# A helical minibinder against Microbacterium acylphosphatase

The surface covered by this 88-residue binder comprised a glycine-rich loop of Microbacterium acylphosphatase, the adjoining helix with its tryptophan and arginines, a few neighboring strand and loop residues, and the C-terminal tail. All structures and binding outcomes described here were computed, not measured.

Target sequence: MRRVRVVVEGVVQGVGFRWSTARQAERRDVVGWVRNAGADRVEAELEGGSDAVDAVVDWMRQGPTGSRVDDIAIEEIAPTGATAFELRPSV

Starting binder: RRLRRRLRRFFDRHFGGGFDDRFVRYMERSLRRHAREFAEEEEYGDDREAYREMLREILLDILEYRFGRFGDEEERRALVDELVEELM

Folding the sequences together gives this model.
């Protein structure tokens, strides 16, 4: 099991990024959470099999139609044993 | 077909009619795009509850982006839930 913290920055809010990320994660049995942060960021934590996590991260580099991902930061963190994928409130 | 008119009526009722046509058209295009993508997913099929959840999250995302975080989160979700029911 592998867990990452991901921050994407750009034109990434108002385009369905949270919904689309959750769909991608659930499709691949990746758990964690996603939220909008500030005016121009989406933050997530993704936990699952290494290949599944990589697939969701690779999708997040592109984002949904209408987005423009200008930057992505990825940090390896300790798995938490989470059991679901959650859409969190914006901060 | 009549989605744009329903959206305008909702916003007129809740925000006093100050919205320009570009915002309503943007929301309409975004909803139609996501509904199309939703219909193309084999796993969702005719799942009305999944469709409702999609509408809720897309609308919340757009409203927060356009207007910031008006009210508290519970108030925002209640307004979005009302719009979702209008569109369903």
């Amino acid at each position: 099991m592998r867990r990452v913290r991901v921050v994407v920055e750009g034109v990434v809010q108002g385009v369905g990024f949270r919904w689309s990320t959750a769909r991608q994660a659930e499709r691949r049995d990746v758990v964690g959470w996603v939220r909008n942060a500030g005016a121009d960021r989406v933050e997530a934590e993704l936990e699952g099999g290494s290949d599944a996590v990589d697939a969701v991260v690779d999708w997040m580099r592109q984002g949904p139609t209408g987005s423009r991902v200008d930057d992505i930061a990825i940090e390896e963190i300790a798995p938490t044993g989470a059991t679901a994928f959650e859409l969190r409130p914006s901060v | 077909r009549r989605l744009r008119r329903r959206l305008r009526r909702f916003f007129d009722r809740h925000f006093g009619g100050g919205f320009d046509d570009r915002f309503v058209r943007y929301m309409e295009r975004s909803l139609r795009r996501h509904a199309r993508e939703f219909a193309e997913e084999e796993e969702y099929g005719d799942d009305r509850e999944a469709y409702r959840e999609m509408l809720r999250e897309i609308l919340l995302d757009i409203l927060e982006y356009r207007f910031g975080r008006f009210g508290d989160e519970e108030e925002r979700r209640a307004l979005v839930d009302e719009l979702v029911e209008e569109l369903m």

At the start, binder D61 hydrogen-bonded to the target backbone at G14, V15 and G16, with binder Y26 and Y65 also touching that loop. Binder E53, M54 and I58 lay against target W19, while binder E64, R69 and E73 reached the tail. Each design was compared with the reference, meaning the best binder up to that point. Substitution positions always refer to the binder.

## Helix 3 and the target's tail

The first design combined E to P at position 57, I to V at position 58 and E to Q at position 73, and was predicted to be severely damaging. The original side chains had rested on target L87, W19 and P89, respectively; the variant had no reliable binding pose. Proline inside helix 3 was a plausible culprit, since it interrupts backbone hydrogen bonding, but it was not tested alone.

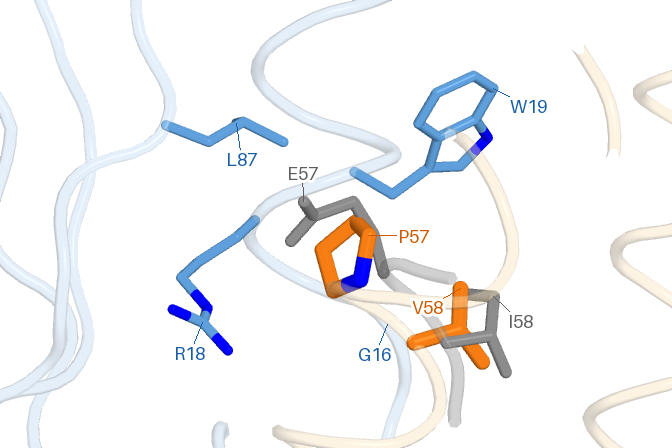
E to P at position 57 and I to V at position 58 near target R18, W19 and L87, with old side chains gray, new ones orange and target residues blue. The close-ups each come from a single predicted structure, whose polar contacts are dashed; the discussion ignores those that don't recur across predictions.

R to Q at position 69 was predicted to be tolerated, with essentially no change. This loop arginine had lain against target S90 and V91 and hydrogen-bonded to the V91 backbone. Glutamine only grazed them, suggesting that those contacts contributed little. The reference kept its arginine.

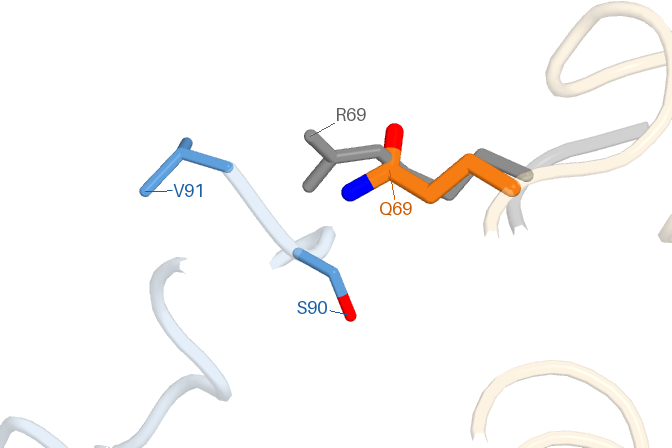
R to Q at position 69 beside target S90 and V91.

Pairing A to V at position 50 with D to S at position 61 was predicted to diminish binding sharply. Binder A50 had only brushed target W19, whereas D61 had bonded to both the G14–G16 backbone and target N36. No dependable pose remained. A carboxylate suits a row of backbone NH groups, and short, neutral serine probably could not replace it, although the valine may also have contributed.

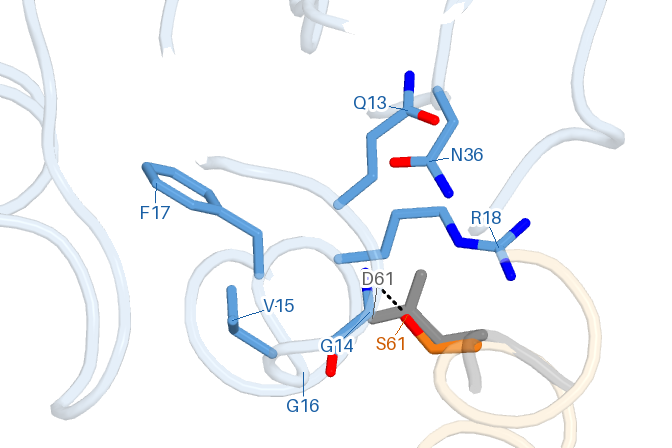
D to S at position 61 beside the target's Q13–R18 stretch and N36.

## The surface around target G14 and W19

With H to Y at position 34 and L to I at position 87, the binder was predicted to bind more tightly. The histidine in helix 2 had made only glancing contact. Tyrosine packed against target G16 and W19 and hydrogen-bonded to S20 and the V15 backbone, a good use of a long aromatic side chain with a polar tip. Binder E57 also settled against target R18, while E53 left W19. Position 87 had no persistent target contact either way, making tyrosine the likelier contributor. This design became the reference.

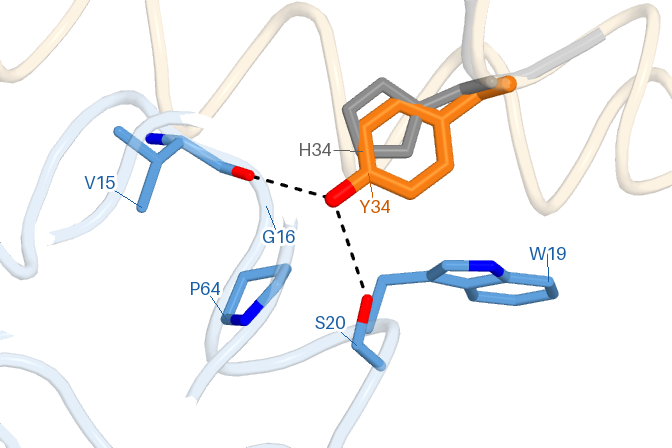
H to Y at position 34 among target V15, G16, W19 and S20.

The next design carried E to Q at positions 41 and 43 and E to A at position 64, a set predicted to be highly damaging. Binder E41 had formed salt bridges with target R23 and R27, E43 had skimmed R23, and E64 had paired with R18 and hydrogen-bonded to S90. Removing so much negative charge opposite arginines may explain why no convincing pose was found.

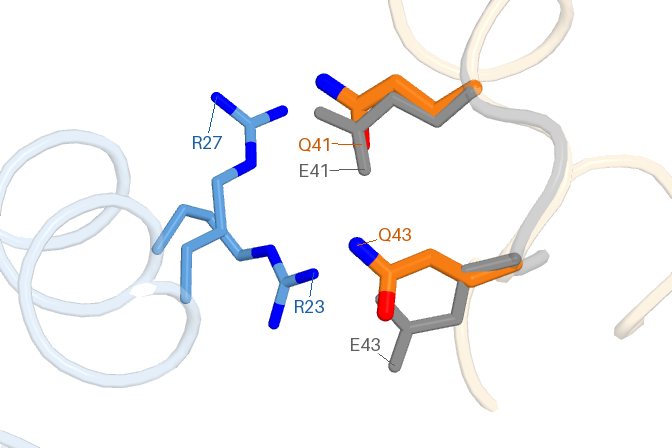
E to Q at positions 41 and 43 near target R23 and R27, overlaid on the reference pose.

M to I at position 54 together with E to Q at position 57 was predicted to weaken binding greatly. Methionine had packed on target W19; glutamate had touched R18, W19 and L87 and formed a salt bridge with R18. The variant could not be placed with confidence. Either the stiffer, branched isoleucine or the lost charge could have been responsible.

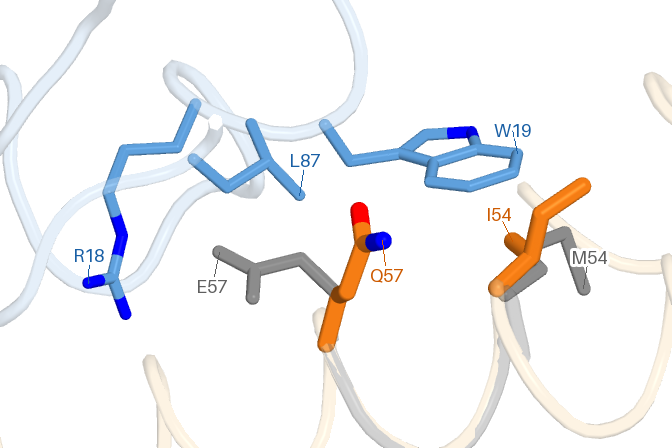
M to I at position 54 and E to Q at position 57 near target R18, W19 and L87, overlaid on the reference pose.

A design with Y to I at position 26, Y to Q at position 34 and I to F at position 62 was predicted to bind far more weakly. Isoleucine could not make Y26's hydrogen bond to the target G14 backbone. Glutamine kept the bond to target S20 but lost the ring packing and the bond to V15. Position 62 still only grazed G14, and binder D61 replaced E57 as the partner of target R18. Losing the tyrosines seemed the most likely cause.

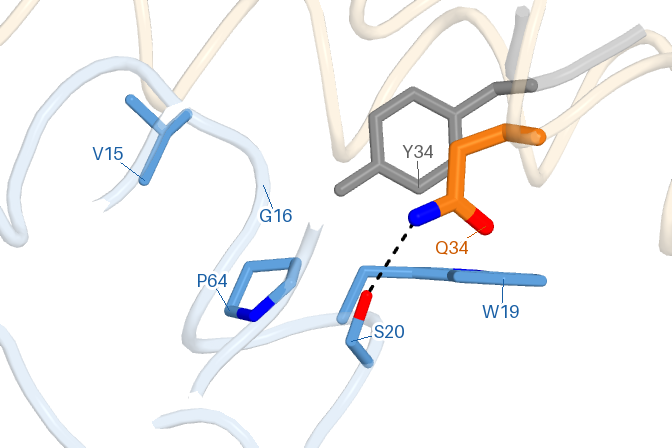
Y to Q at position 34 beside target V15, G16, W19 and S20.

On its own, I to L at position 62 was predicted to diminish binding. Both isomers made only marginal contact with target G14, but binder E57 lost its packing and salt bridge with target R18. A small shift of helix 3 could have been involved, though the local contacts offered no explanation.

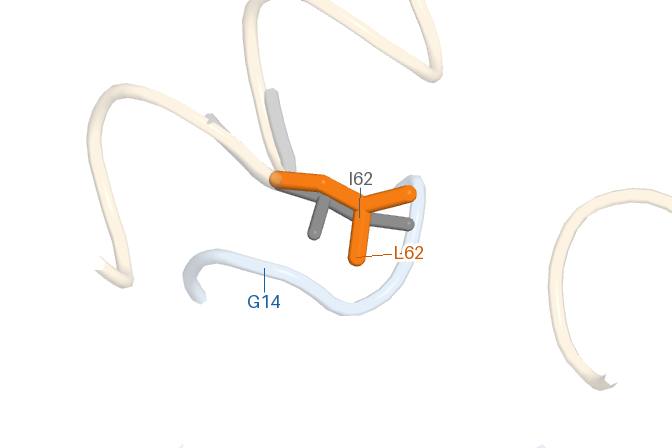
I to L at position 62 near target G14.

## The binder's scaffold and the face of helix 3

Two substitutions, F to L at position 11 in helix 1 and F to V at position 19 in the following loop, were predicted to be advantageous. Neither position touched the target consistently before or after, although binder E73 regained its packing on target P89. Any benefit was presumably indirect, perhaps through the binder's own fold. Both were carried into the new reference.

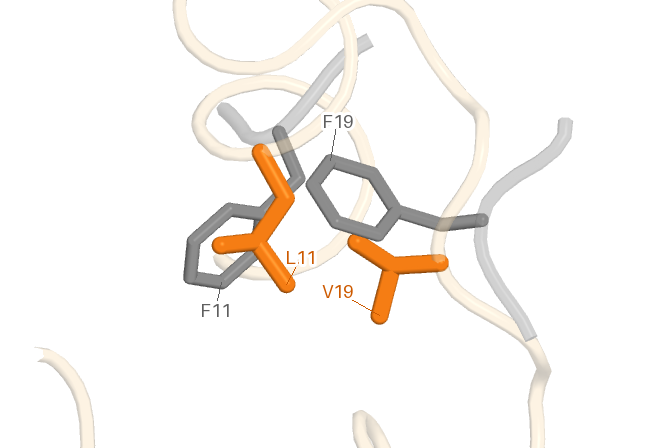
F to L at position 11 and F to V at position 19, with no target residue close enough to show.

D to L at position 61 plus Y to E at position 65 was predicted to be very damaging. Leucine could not reproduce aspartate's hydrogen bonds to the target loop and N36, and glutamate lacked the ring that had covered target Q13 and G14. No trustworthy pose emerged, consistent with a need for aspartate at 61, though again it was not changed alone.

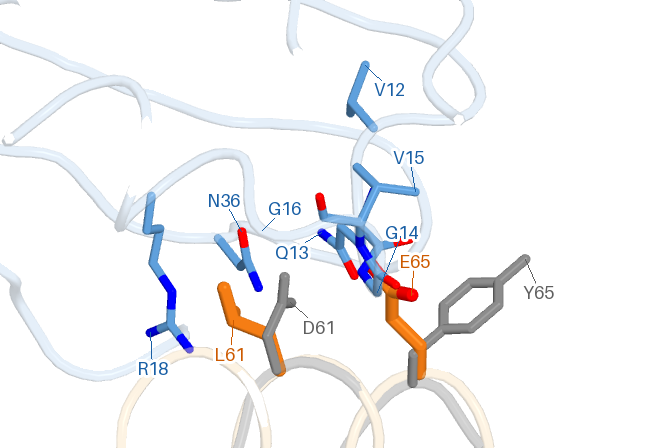
D to L at position 61 and Y to E at position 65 near the target's V12–G16 stretch and N36, overlaid on the reference pose.

Combining L to E at position 60 with E to F at position 64 was predicted to cut binding substantially. The new glutamate formed a salt bridge with target R18, which leucine had hardly reached. However, phenylalanine lost E64's hydrogen bond to target S90 and found no stable partner, and binder R69 and E73 came away from target V91 and P89. The added salt bridge apparently did not compensate for a looser hold on the tail.

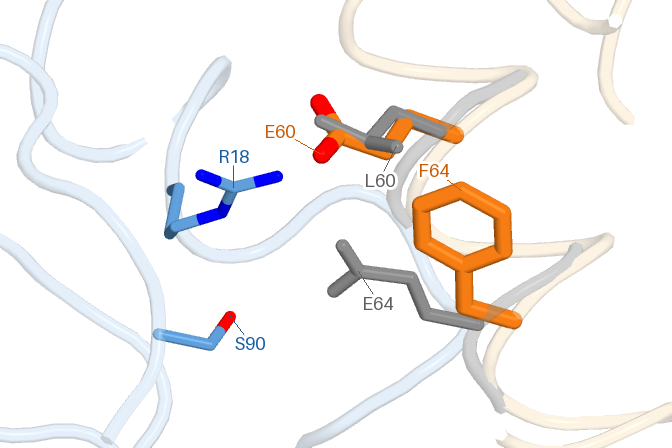
L to E at position 60 and E to F at position 64 near target R18 and S90.

The single substitution M to W at position 54 was predicted to be severely damaging. Methionine had fitted against target W19, and with tryptophan there was no credible pose. The rigid double ring was probably too large for a space that suited a slender, flexible chain.

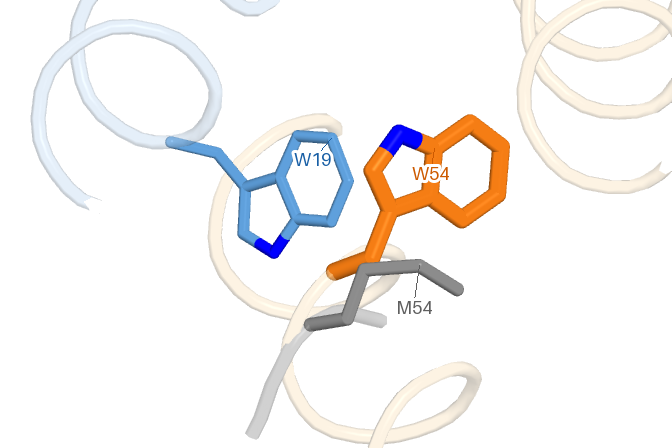
M to W at position 54 beside target W19.

A to S at position 50 with M to R at position 54 was predicted to bind much more weakly. Alanine's contact with target W19 had been slight, while methionine had packed against it. The binder's placement became uncertain, possibly because arginine put a positive charge at a nonpolar contact near target R18 and R23.

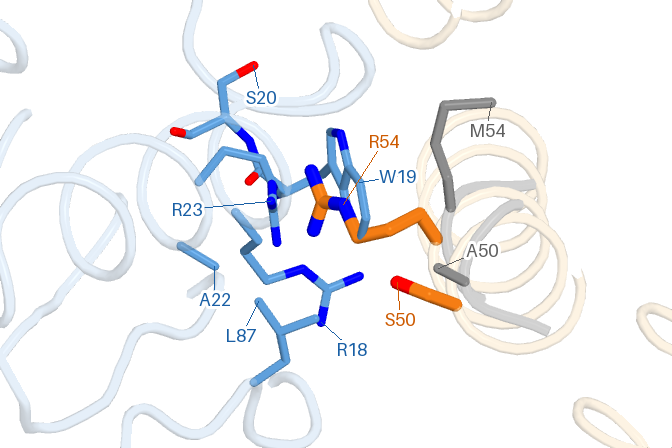
A to S at position 50 and M to R at position 54 near target R18, W19 and R23, overlaid on the reference pose.

Together, R to I at position 33, E to R at position 64 and Y to F at position 65 were predicted to diminish binding steeply. Binder R33 had packed on target T65 and bonded to its backbone, E64 had bonded to target S90, and Y65 had covered Q13 and G14. No reliable pose survived. Charge reversal near target R18 and loss of the R33 bond were both reasonable suspects.

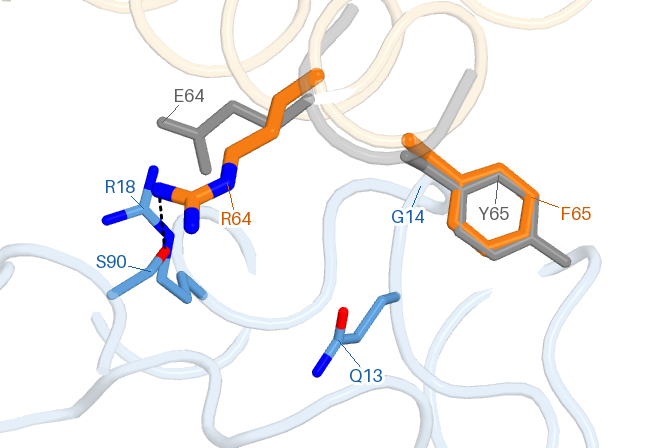
E to R at position 64 and Y to F at position 65 near target Q13, G14, R18 and S90.

## The target helix and the rim of the interface

Y to I at position 44 was predicted to boost binding. This loop tyrosine had both packed against and hydrogen-bonded to target R23. Isoleucine kept only the packing, but binder F38 now lay against target W19. The smaller side chain may have let helix 2 settle closer, and this design took over as the reference.

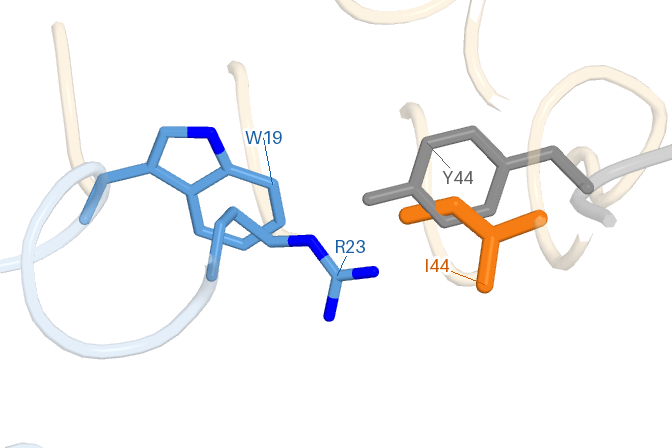
Y to I at position 44 near target W19 and R23.

F to Y at position 38 was predicted to be damaging. Unlike phenylalanine, tyrosine held no lasting contact with target W19, and the salt bridge between binder E57 and target R18 disappeared. The extra hydroxyl may have been hard to accommodate in this nonpolar spot.

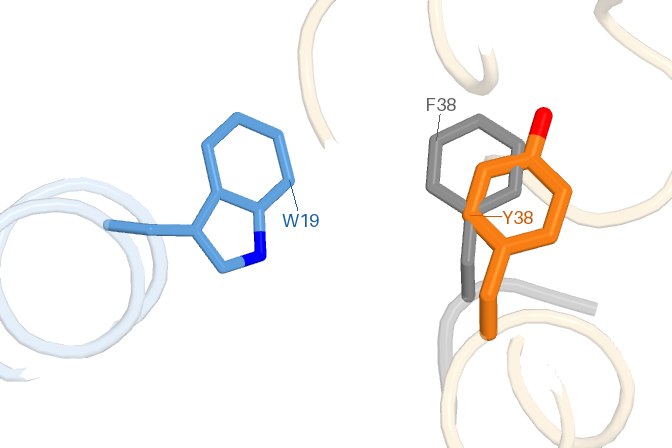
F to Y at position 38 near target W19.

A design joining R to S at position 1, L to A at position 59 and I to L at position 62 was predicted to bind more tightly. Positions 1 and 59 had no steady target contacts, and 62 still just brushed target G14, but binder E64 recovered its salt bridge with target R18. Since leucine at 62 had been unfavorable alone in an earlier reference, its effect may have depended on its surroundings, such as the smaller residue at 59. All three substitutions entered the reference.

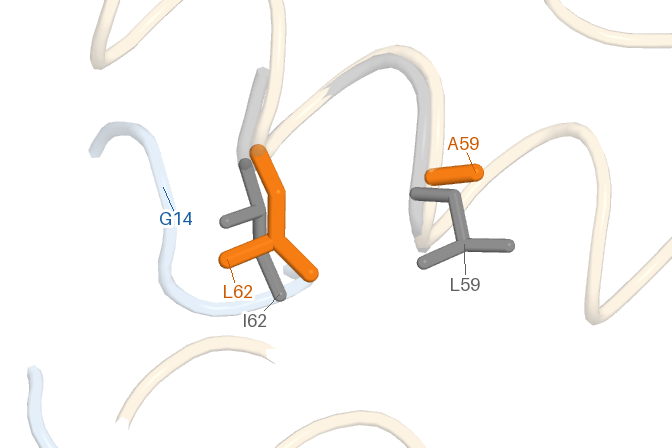
L to A at position 59 and I to L at position 62, with target G14.

S to V at position 30 and E to D at position 85 were predicted to be tolerated, leaving binding about level. Valine came into light contact with target G14, which serine had not touched consistently, and position 85 remained uninvolved. Binder F38 and I44 lost their packing on target W19 and R23 without an evident net cost. The reference was unchanged.

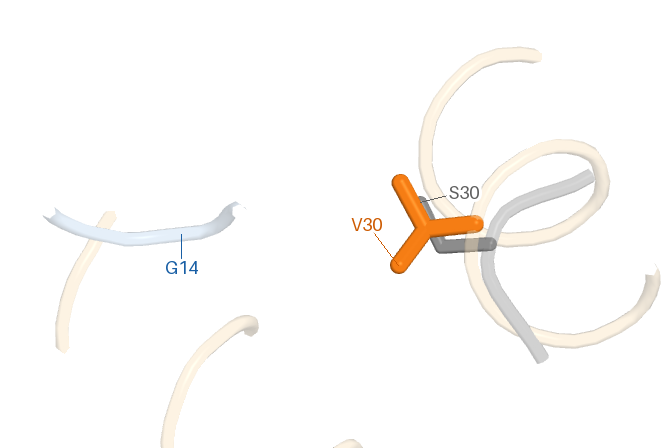
S to V at position 30 near target G14.

E to T at position 64 with R to W at position 69 was predicted to be strongly damaging. Threonine kept neither the salt bridge to target R18 nor the hydrogen bond to S90. Tryptophan only skimmed S90, where arginine had packed, and binder E57 stopped packing on R18. Because glutamine had been tolerated at 69, losing E64 was the likelier cause, though tryptophan's bulk could also have mattered.

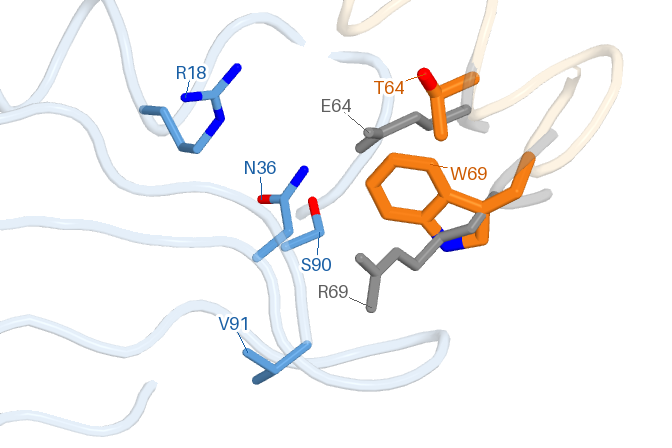
E to T at position 64 and R to W at position 69 near target R18, N36, S90 and V91.

## The interface as a whole

The best design was the reference carrying S1, L11, V19, Y34, I44, A59, L62 and I87. It had a confidently modelled interface and was predicted to bind far more tightly than the starting binder.

Final binder: SRLRRRLRRFLDRHFGGGVDDRFVRYMERSLRRYAREFAEEEEIGDDREAYREMLREIALDLLEYRFGRFGDEEERRALVDELVEEIM

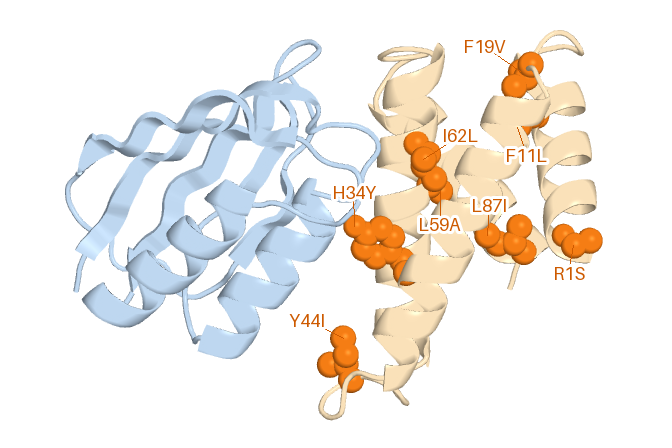
The final complex, with the target pale blue, the binder pale orange and side chains that differ from the start as orange spheres.

At the target's G14–G16 loop, the predictions favored hydrogen bonds to the backbone from binder D61, Y26 and Y34, with Y65 covering the loop and R33 holding nearby target T65. Around target W19, they favored the ring of Y34 and snug nonpolar side chains: M54, I58 and F38. The target's arginines were best met by glutamates, binder E57 and E64 for R18 and E41 for R23 and R27, with compact isoleucine at 44 against R23. Support for many of these positions came only from grouped substitutions.

The predictions argued against tryptophan at 54 and a hydroxyl on the ring at 38 and, less directly, against proline in helix 3 or removal of the interface acids. Position 69 was more forgiving, accepting glutamine. Overall, they favored a binder that offers polar partners to the target's loop, well-fitted hydrophobic groups to its tryptophan and negative charge to its arginines.